# Reshaping a minibinder for a bacterial DUF5615 protein

The surface this binder covers, on a bacterial DUF5615 domain-containing protein, is made largely of loops. A cysteine sits beside a cluster of acidic side chains, with asparagines and a histidine offering hydrogen bonds nearby. All structures and binding effects described here are computed, not measured at the bench.

Target sequence: MKIIIDECLPKRITQFFPDDEVWTVPQIGLSGSTDKILLEELDIRNVEVFITIDGNIEYQQQFKNRVFGTIVIRAVSNHFSDLSHSKNALVEAVKNVSSGNVIRVSL

Starting binder, 66 residues: SFSPLEQRIIRRIRRRGQYEPVLEAARRGDIPEVARVMNRAGISVDDLPDFLDFVRKLRDEARRNQ

The binder's third helix lies across target Glu7 and Cys8. The following loop reaches target Pro10 and His79, and the fourth helix meets target Asn78. Every replacement is made in the binder, starting from the running best.

## Trial 1: A35L

Ala35, in the third helix, rests against target Glu7 and Cys8. Leucine here ranks far lower than the starting design, and the model cannot place the binder reliably. The space probably fits a methyl group but not a long, branched side chain.

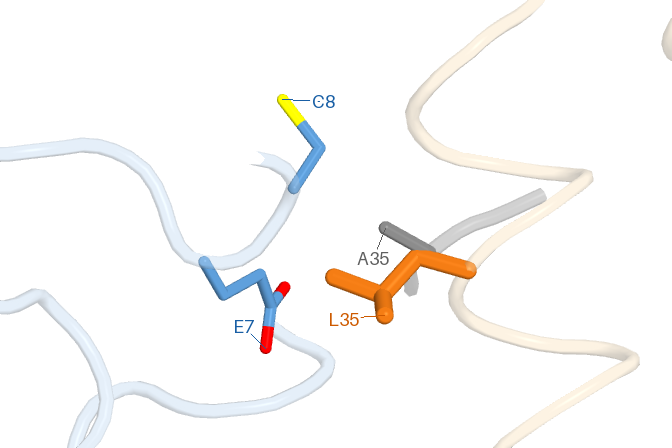
A35L beside target Glu7 and Cys8, with the old side chain gray, the new one orange and target residues blue. These views use one predicted model apiece and draw its polar contacts as dashes; the text follows the consensus of the predictions, so the two can differ.

## Trial 2: F51R

Phe51, in the fourth helix, also touches target Cys8. Arginine is predicted to be very damaging, leaving no dependable binding arrangement. A charged group likely fits poorly where the ring supplied nonpolar packing.

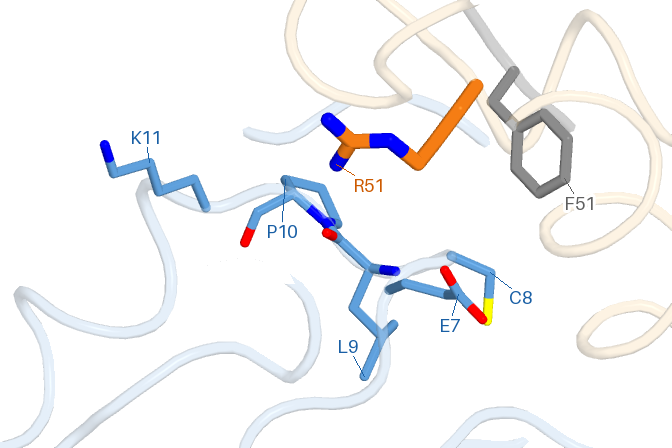
F51R with the target stretch from Glu7 to Lys11.

## Trial 3: D50T

Loop residue Asp50 leans on target His79 and hydrogen-bonds to it. Threonine is predicted to be advantageous, and this design becomes the running best. Thr50 makes no consistent target contact, and binder Phe51 leaves target Cys8, so the contacts do not explain the gain.

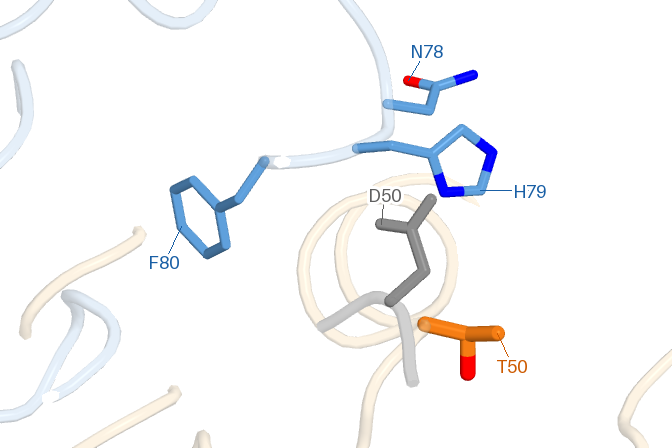
D50T near target Asn78, His79 and Phe80.

## Trial 4: D30T and P32F

Loop residue Asp30 hydrogen-bonds to target Asn56 and lies near the like-charged target Asp35. Pro32, early in the third helix, meets target Cys8 and Tyr59. The variant is much less likely to bind, by the model, and its position is uncertain. Crowding by phenylalanine or loss of the hydrogen bond could be responsible.

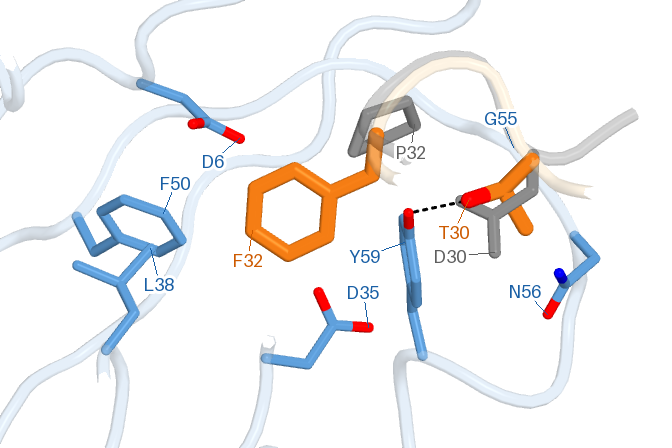
P32F and D30T among target Asp35, Gly55, Asn56 and Tyr59.

## Trial 5: R28E, D30L and A35L

Arg28, in the second helix, grazes target Asn56, while Asp30 hydrogen-bonds to it and Ala35 sits on target Glu7 and Cys8. The combination ranks far lower, with no convincing docking. A35L, already harmful alone in the model, may be explanation enough.

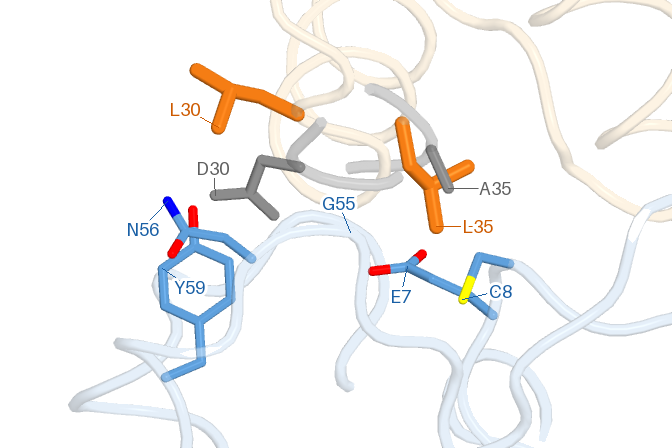
A35L and D30L with target Glu7, Cys8 and Asn56.

## Trial 6: A35L, R36T and L52A

Next to Ala35 and its contact with target Cys8, binder Arg36 forms salt bridges with target Asp6, Glu7 and Asp35 and hydrogen-bonds to target Tyr59. Leu52, in the fourth helix, covers target Asn78, His79 and Phe80. These replacements are predicted to diminish binding greatly, and no trustworthy complex emerges. Removing a positive charge from an acidic patch is plausibly costly, but A35L obscures the other effects.

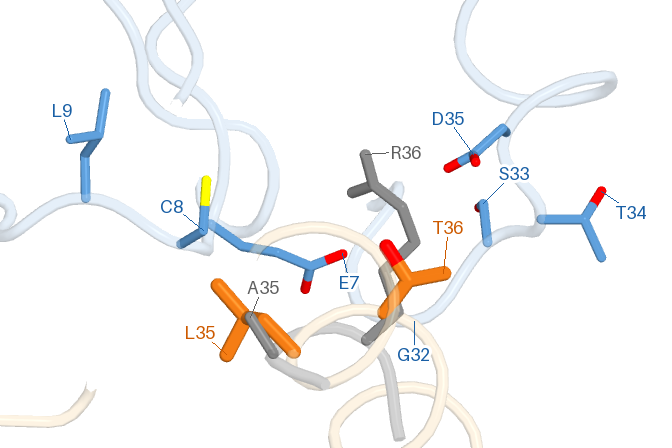
R36T and A35L, overlaid on the earlier design's pose, near target Glu7, Cys8 and Asp35.

## Trial 7: V45A

Val45, in the loop after the third helix, presses on target Cys8. With alanine, the modelled interface deteriorates sharply. Ala45 only brushes target Glu7. Binder Phe51 regains target Cys8, and binder Asn39 trades its hydrogen bond to target Ser31 for simple contact. Alanine seems too short to supply valine's packing.

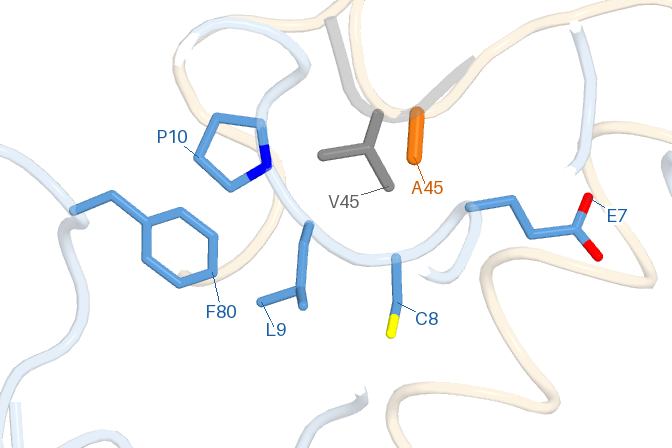
V45A beside target Glu7, Cys8 and Pro10.

## Trial 8: R28F, E33D and A35L

Arg28 skims target Asn56, Glu33 lies near the negative charge of target Asp35, and Ala35 contacts target Glu7 and Cys8. Together the replacements are predicted to be severely damaging, and the binder has no clear placement. A35L is again the likely culprit, so little can be concluded about the other two.

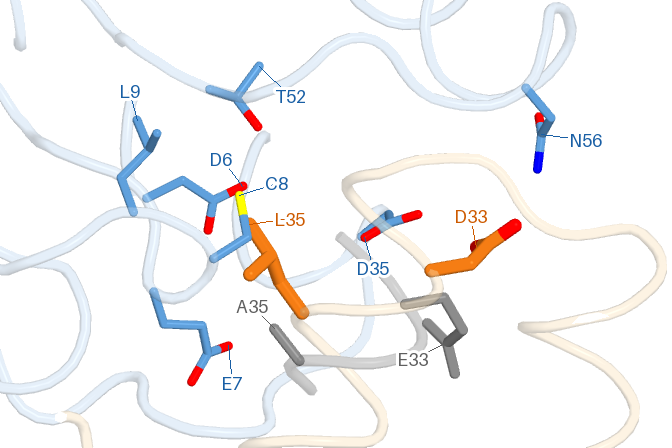
A35L and E33D, superimposed on the earlier design's pose, with target Glu7, Cys8 and Asp35.

## Trial 9: R12Q and P32I

Arg12, in the first helix, has no regular target partner, whereas Pro32 fits against target Cys8 and Tyr59. This pair ranks much lower. Ile32 keeps only the tyrosine contact, and binder Ala35 and Arg36 stop packing against target Glu7, although binder Leu52 gains a backbone hydrogen bond to target Asn78. The bulkier isoleucine may shift the third helix.

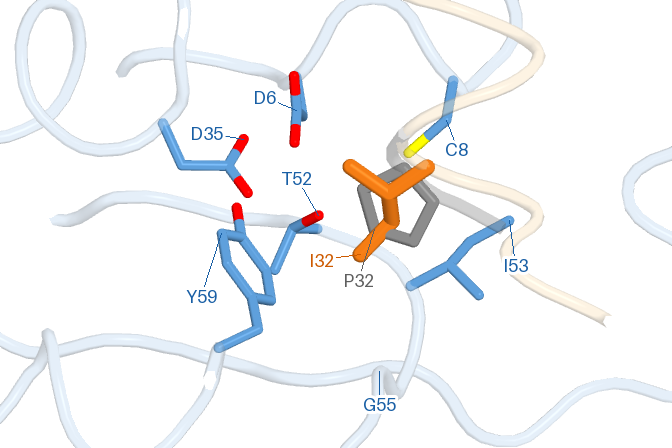
P32I among target Cys8, Gly55 and Tyr59.

## Trial 10: V37T and S44E

Neither Val37, in the third helix, nor Ser44, in the next loop, consistently touches the target. The replacements are predicted to boost binding, and both join the running best. Glu44 just reaches target Pro26, binder Asp30 is no longer close to target Asp35, and binder Asn39 touches target Ser31 without its former hydrogen bond. Reduced charge repulsion might help, but neither replacement can be credited alone.

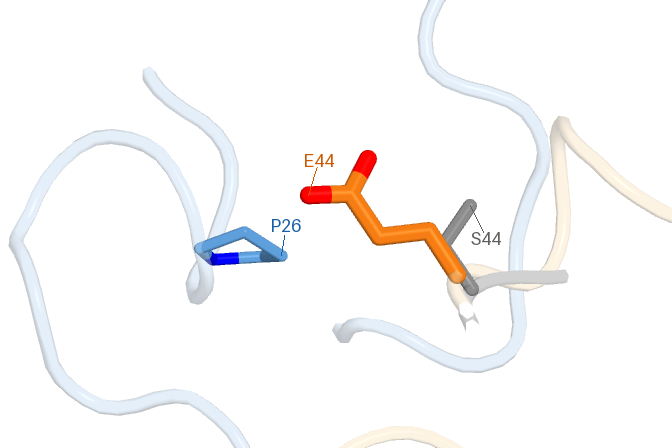
S44E next to target Pro26.

## Trial 11: P32A and P49A

Pro32 now nestles against target Cys8, Gly55 and Tyr59, while loop residue Pro49 makes no lasting target contact. By the model, this variant is far less likely to bind, and no reliable complex forms. Proline restricts the backbone, so the cost may involve shape as well as packing.

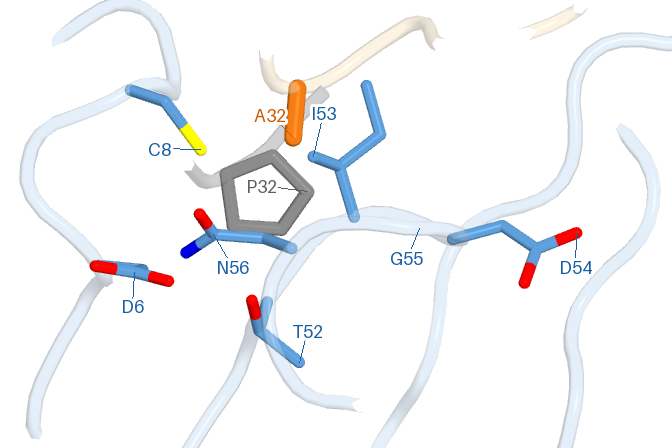
P32A near target Cys8, Ile53 and Gly55.

## Trial 12: N39G

Asn39, in the third helix, hydrogen-bonds to target Glu7 and lies against target Ser31. Glycine ranks far lower, with the docking unresolved. Losing that bond and loosening the helix may both matter in this sequence.

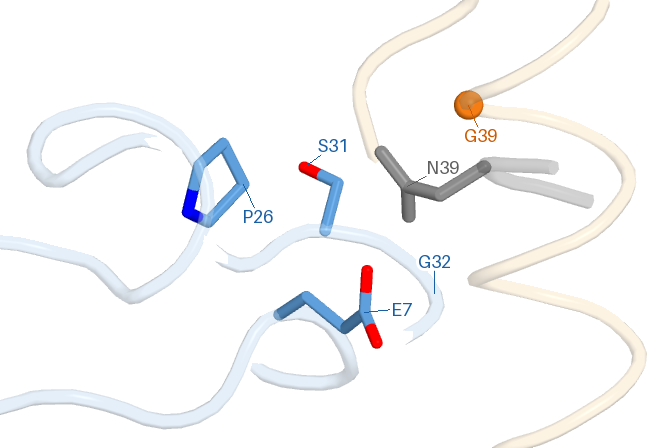
N39G with target Glu7, Ser31 and Gly32.

## Trial 13: I13L and N39G

Ile13, in the first helix, has no stable target contact, while Asn39 engages target Glu7 and Ser31. The pair is predicted to diminish binding steeply, again without a credible placement. Leucine apparently does not compensate for the glycine.

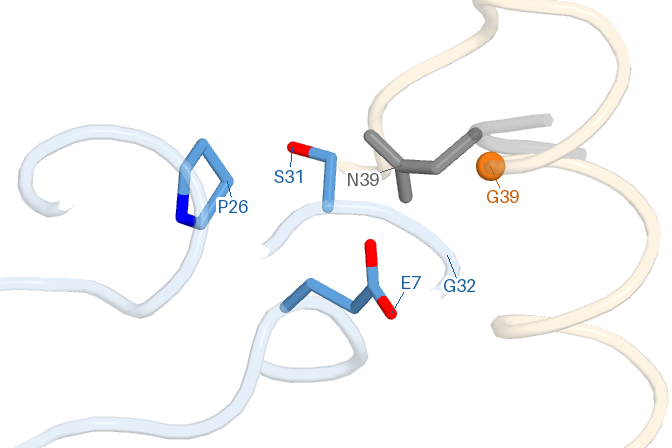
N39G near target Glu7, Pro26 and Ser31.

## Trial 14: R11E, N39G and T50D

Arg11, in the first helix, and loop residue Thr50 lack consistent target contacts, while Asn39 holds target Glu7 and Ser31. The modelled interface improves, and all three replacements enter the running best.

Gly39 lightly touches target Glu7, Ser31 and Gly32, and the restored Asp50 hydrogen-bonds to target His79. Binder Val45 adds contact with target Glu7, while binder Asp46 stops packing against target Lys11. The renewed histidine bond may offset the lost asparagine bond, though R11E could also contribute. The effects at positions 39 and 50 appear to depend on the surrounding sequence.

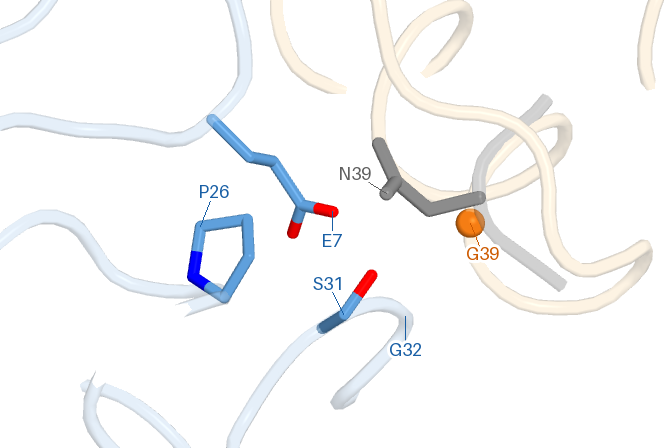
N39G alongside target Glu7, Ser31 and Gly32.

## Trial 15: D30E and D46H

Asp30 hydrogen-bonds to target Asn56. Loop residue Asp46 rests on target Pro10 and bonds to the backbone of target Lys11. The replacements are predicted to be highly damaging. Neither new residue holds a target contact, although binder Asp50 gains a bond to target Ser77 and binder Leu52 reaches target Ala75. Aspartate's short reach may suit both sites, but their contributions cannot be separated.

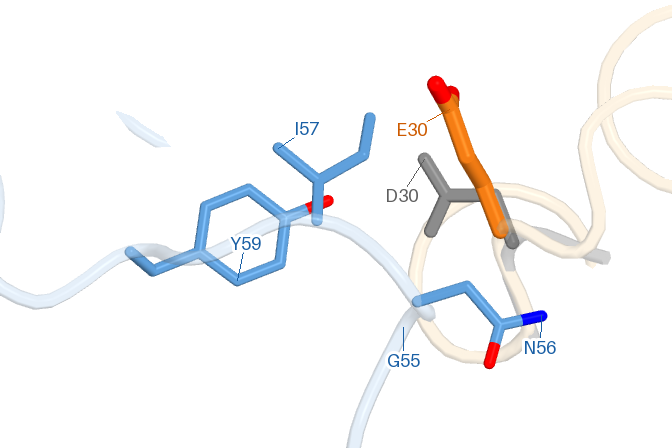
D30E beside target Gly55, Asn56 and Tyr59.

## Trial 16: V45D and D50G

Val45 sits against target Glu7 and Cys8, and Asp50 bonds to target His79. The variant ranks far lower, and the model cannot settle on a complex. Aspartate at 45 probably repels target Glu7, while glycine at 50 removes a bonding side chain.

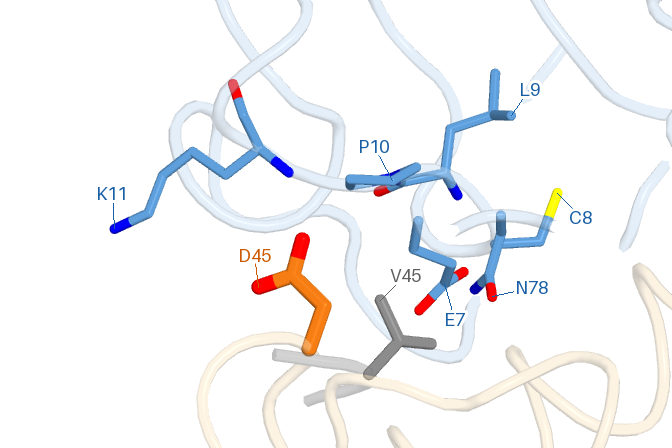
V45D with target Glu7, Cys8 and Pro10.

## Trial 17: L52V

Leu52 leans on target Asn78. Valine ranks lower, though less drastically than the other setbacks. It touches target Val76, Ser77 and Asn78 and makes a backbone hydrogen bond to the last. Some contacts appear elsewhere, but binder Pro32, Glu44 and Val45 lose their packing against target Cys8, Pro26 and Glu7, respectively. The shorter side chain may draw this edge inward at the center's expense.

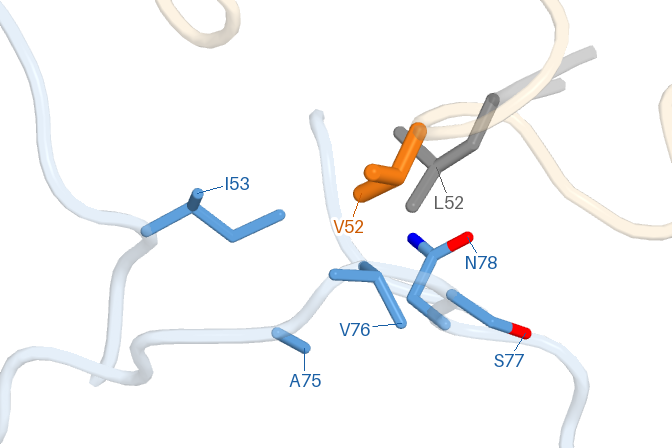
L52V against target Val76, Ser77 and Asn78.

## What this target wants from a binder

The overall best comes from trial 14 and ranks far higher than the start, with a confidently predicted interface. It carries R11E, V37T, N39G and S44E, with position 50 back to aspartate.

Final binder: SFSPLEQRIIERIRRRGQYEPVLEAARRGDIPEVARTMGRAGIEVDDLPDFLDFVRKLRDEARRNQ

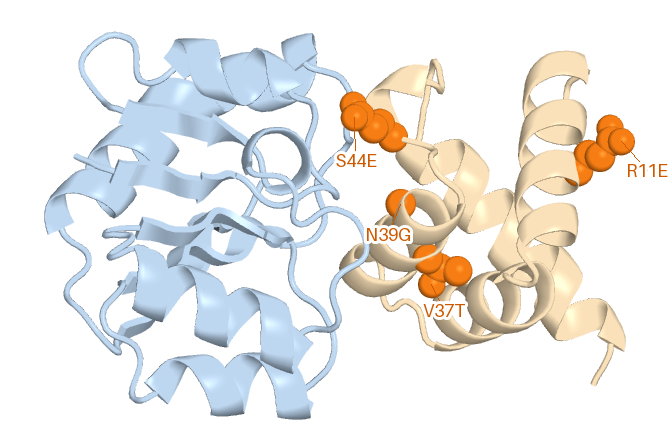
The final complex, with the target pale blue, the binder pale orange and side chains that differ from the start as orange spheres.

The predictions favor closely fitted nonpolar side chains around target Cys8, supplied by binder Pro32, Ala35, Val45 and Phe51. Binder Ile31 and Leu52 extend that packing to target Ile53 and Asn78. The best model also keeps a positive charge, binder Arg36, against target Asp6, Glu7 and Asp35. Binder aspartates at 30, 46 and 50 hydrogen-bond to target Asn56, the Lys11 backbone and His79.

Positions 30, 36 and 46 are only changed in combinations, so their preferences are less certain, and the choices at 39 and 50 depend on context. The predictions argue against adding bulk at 35, shrinking 45 or 52, or putting charge on the residues around target Cys8, and they disfavor every tested variant that replaces binder Pro32.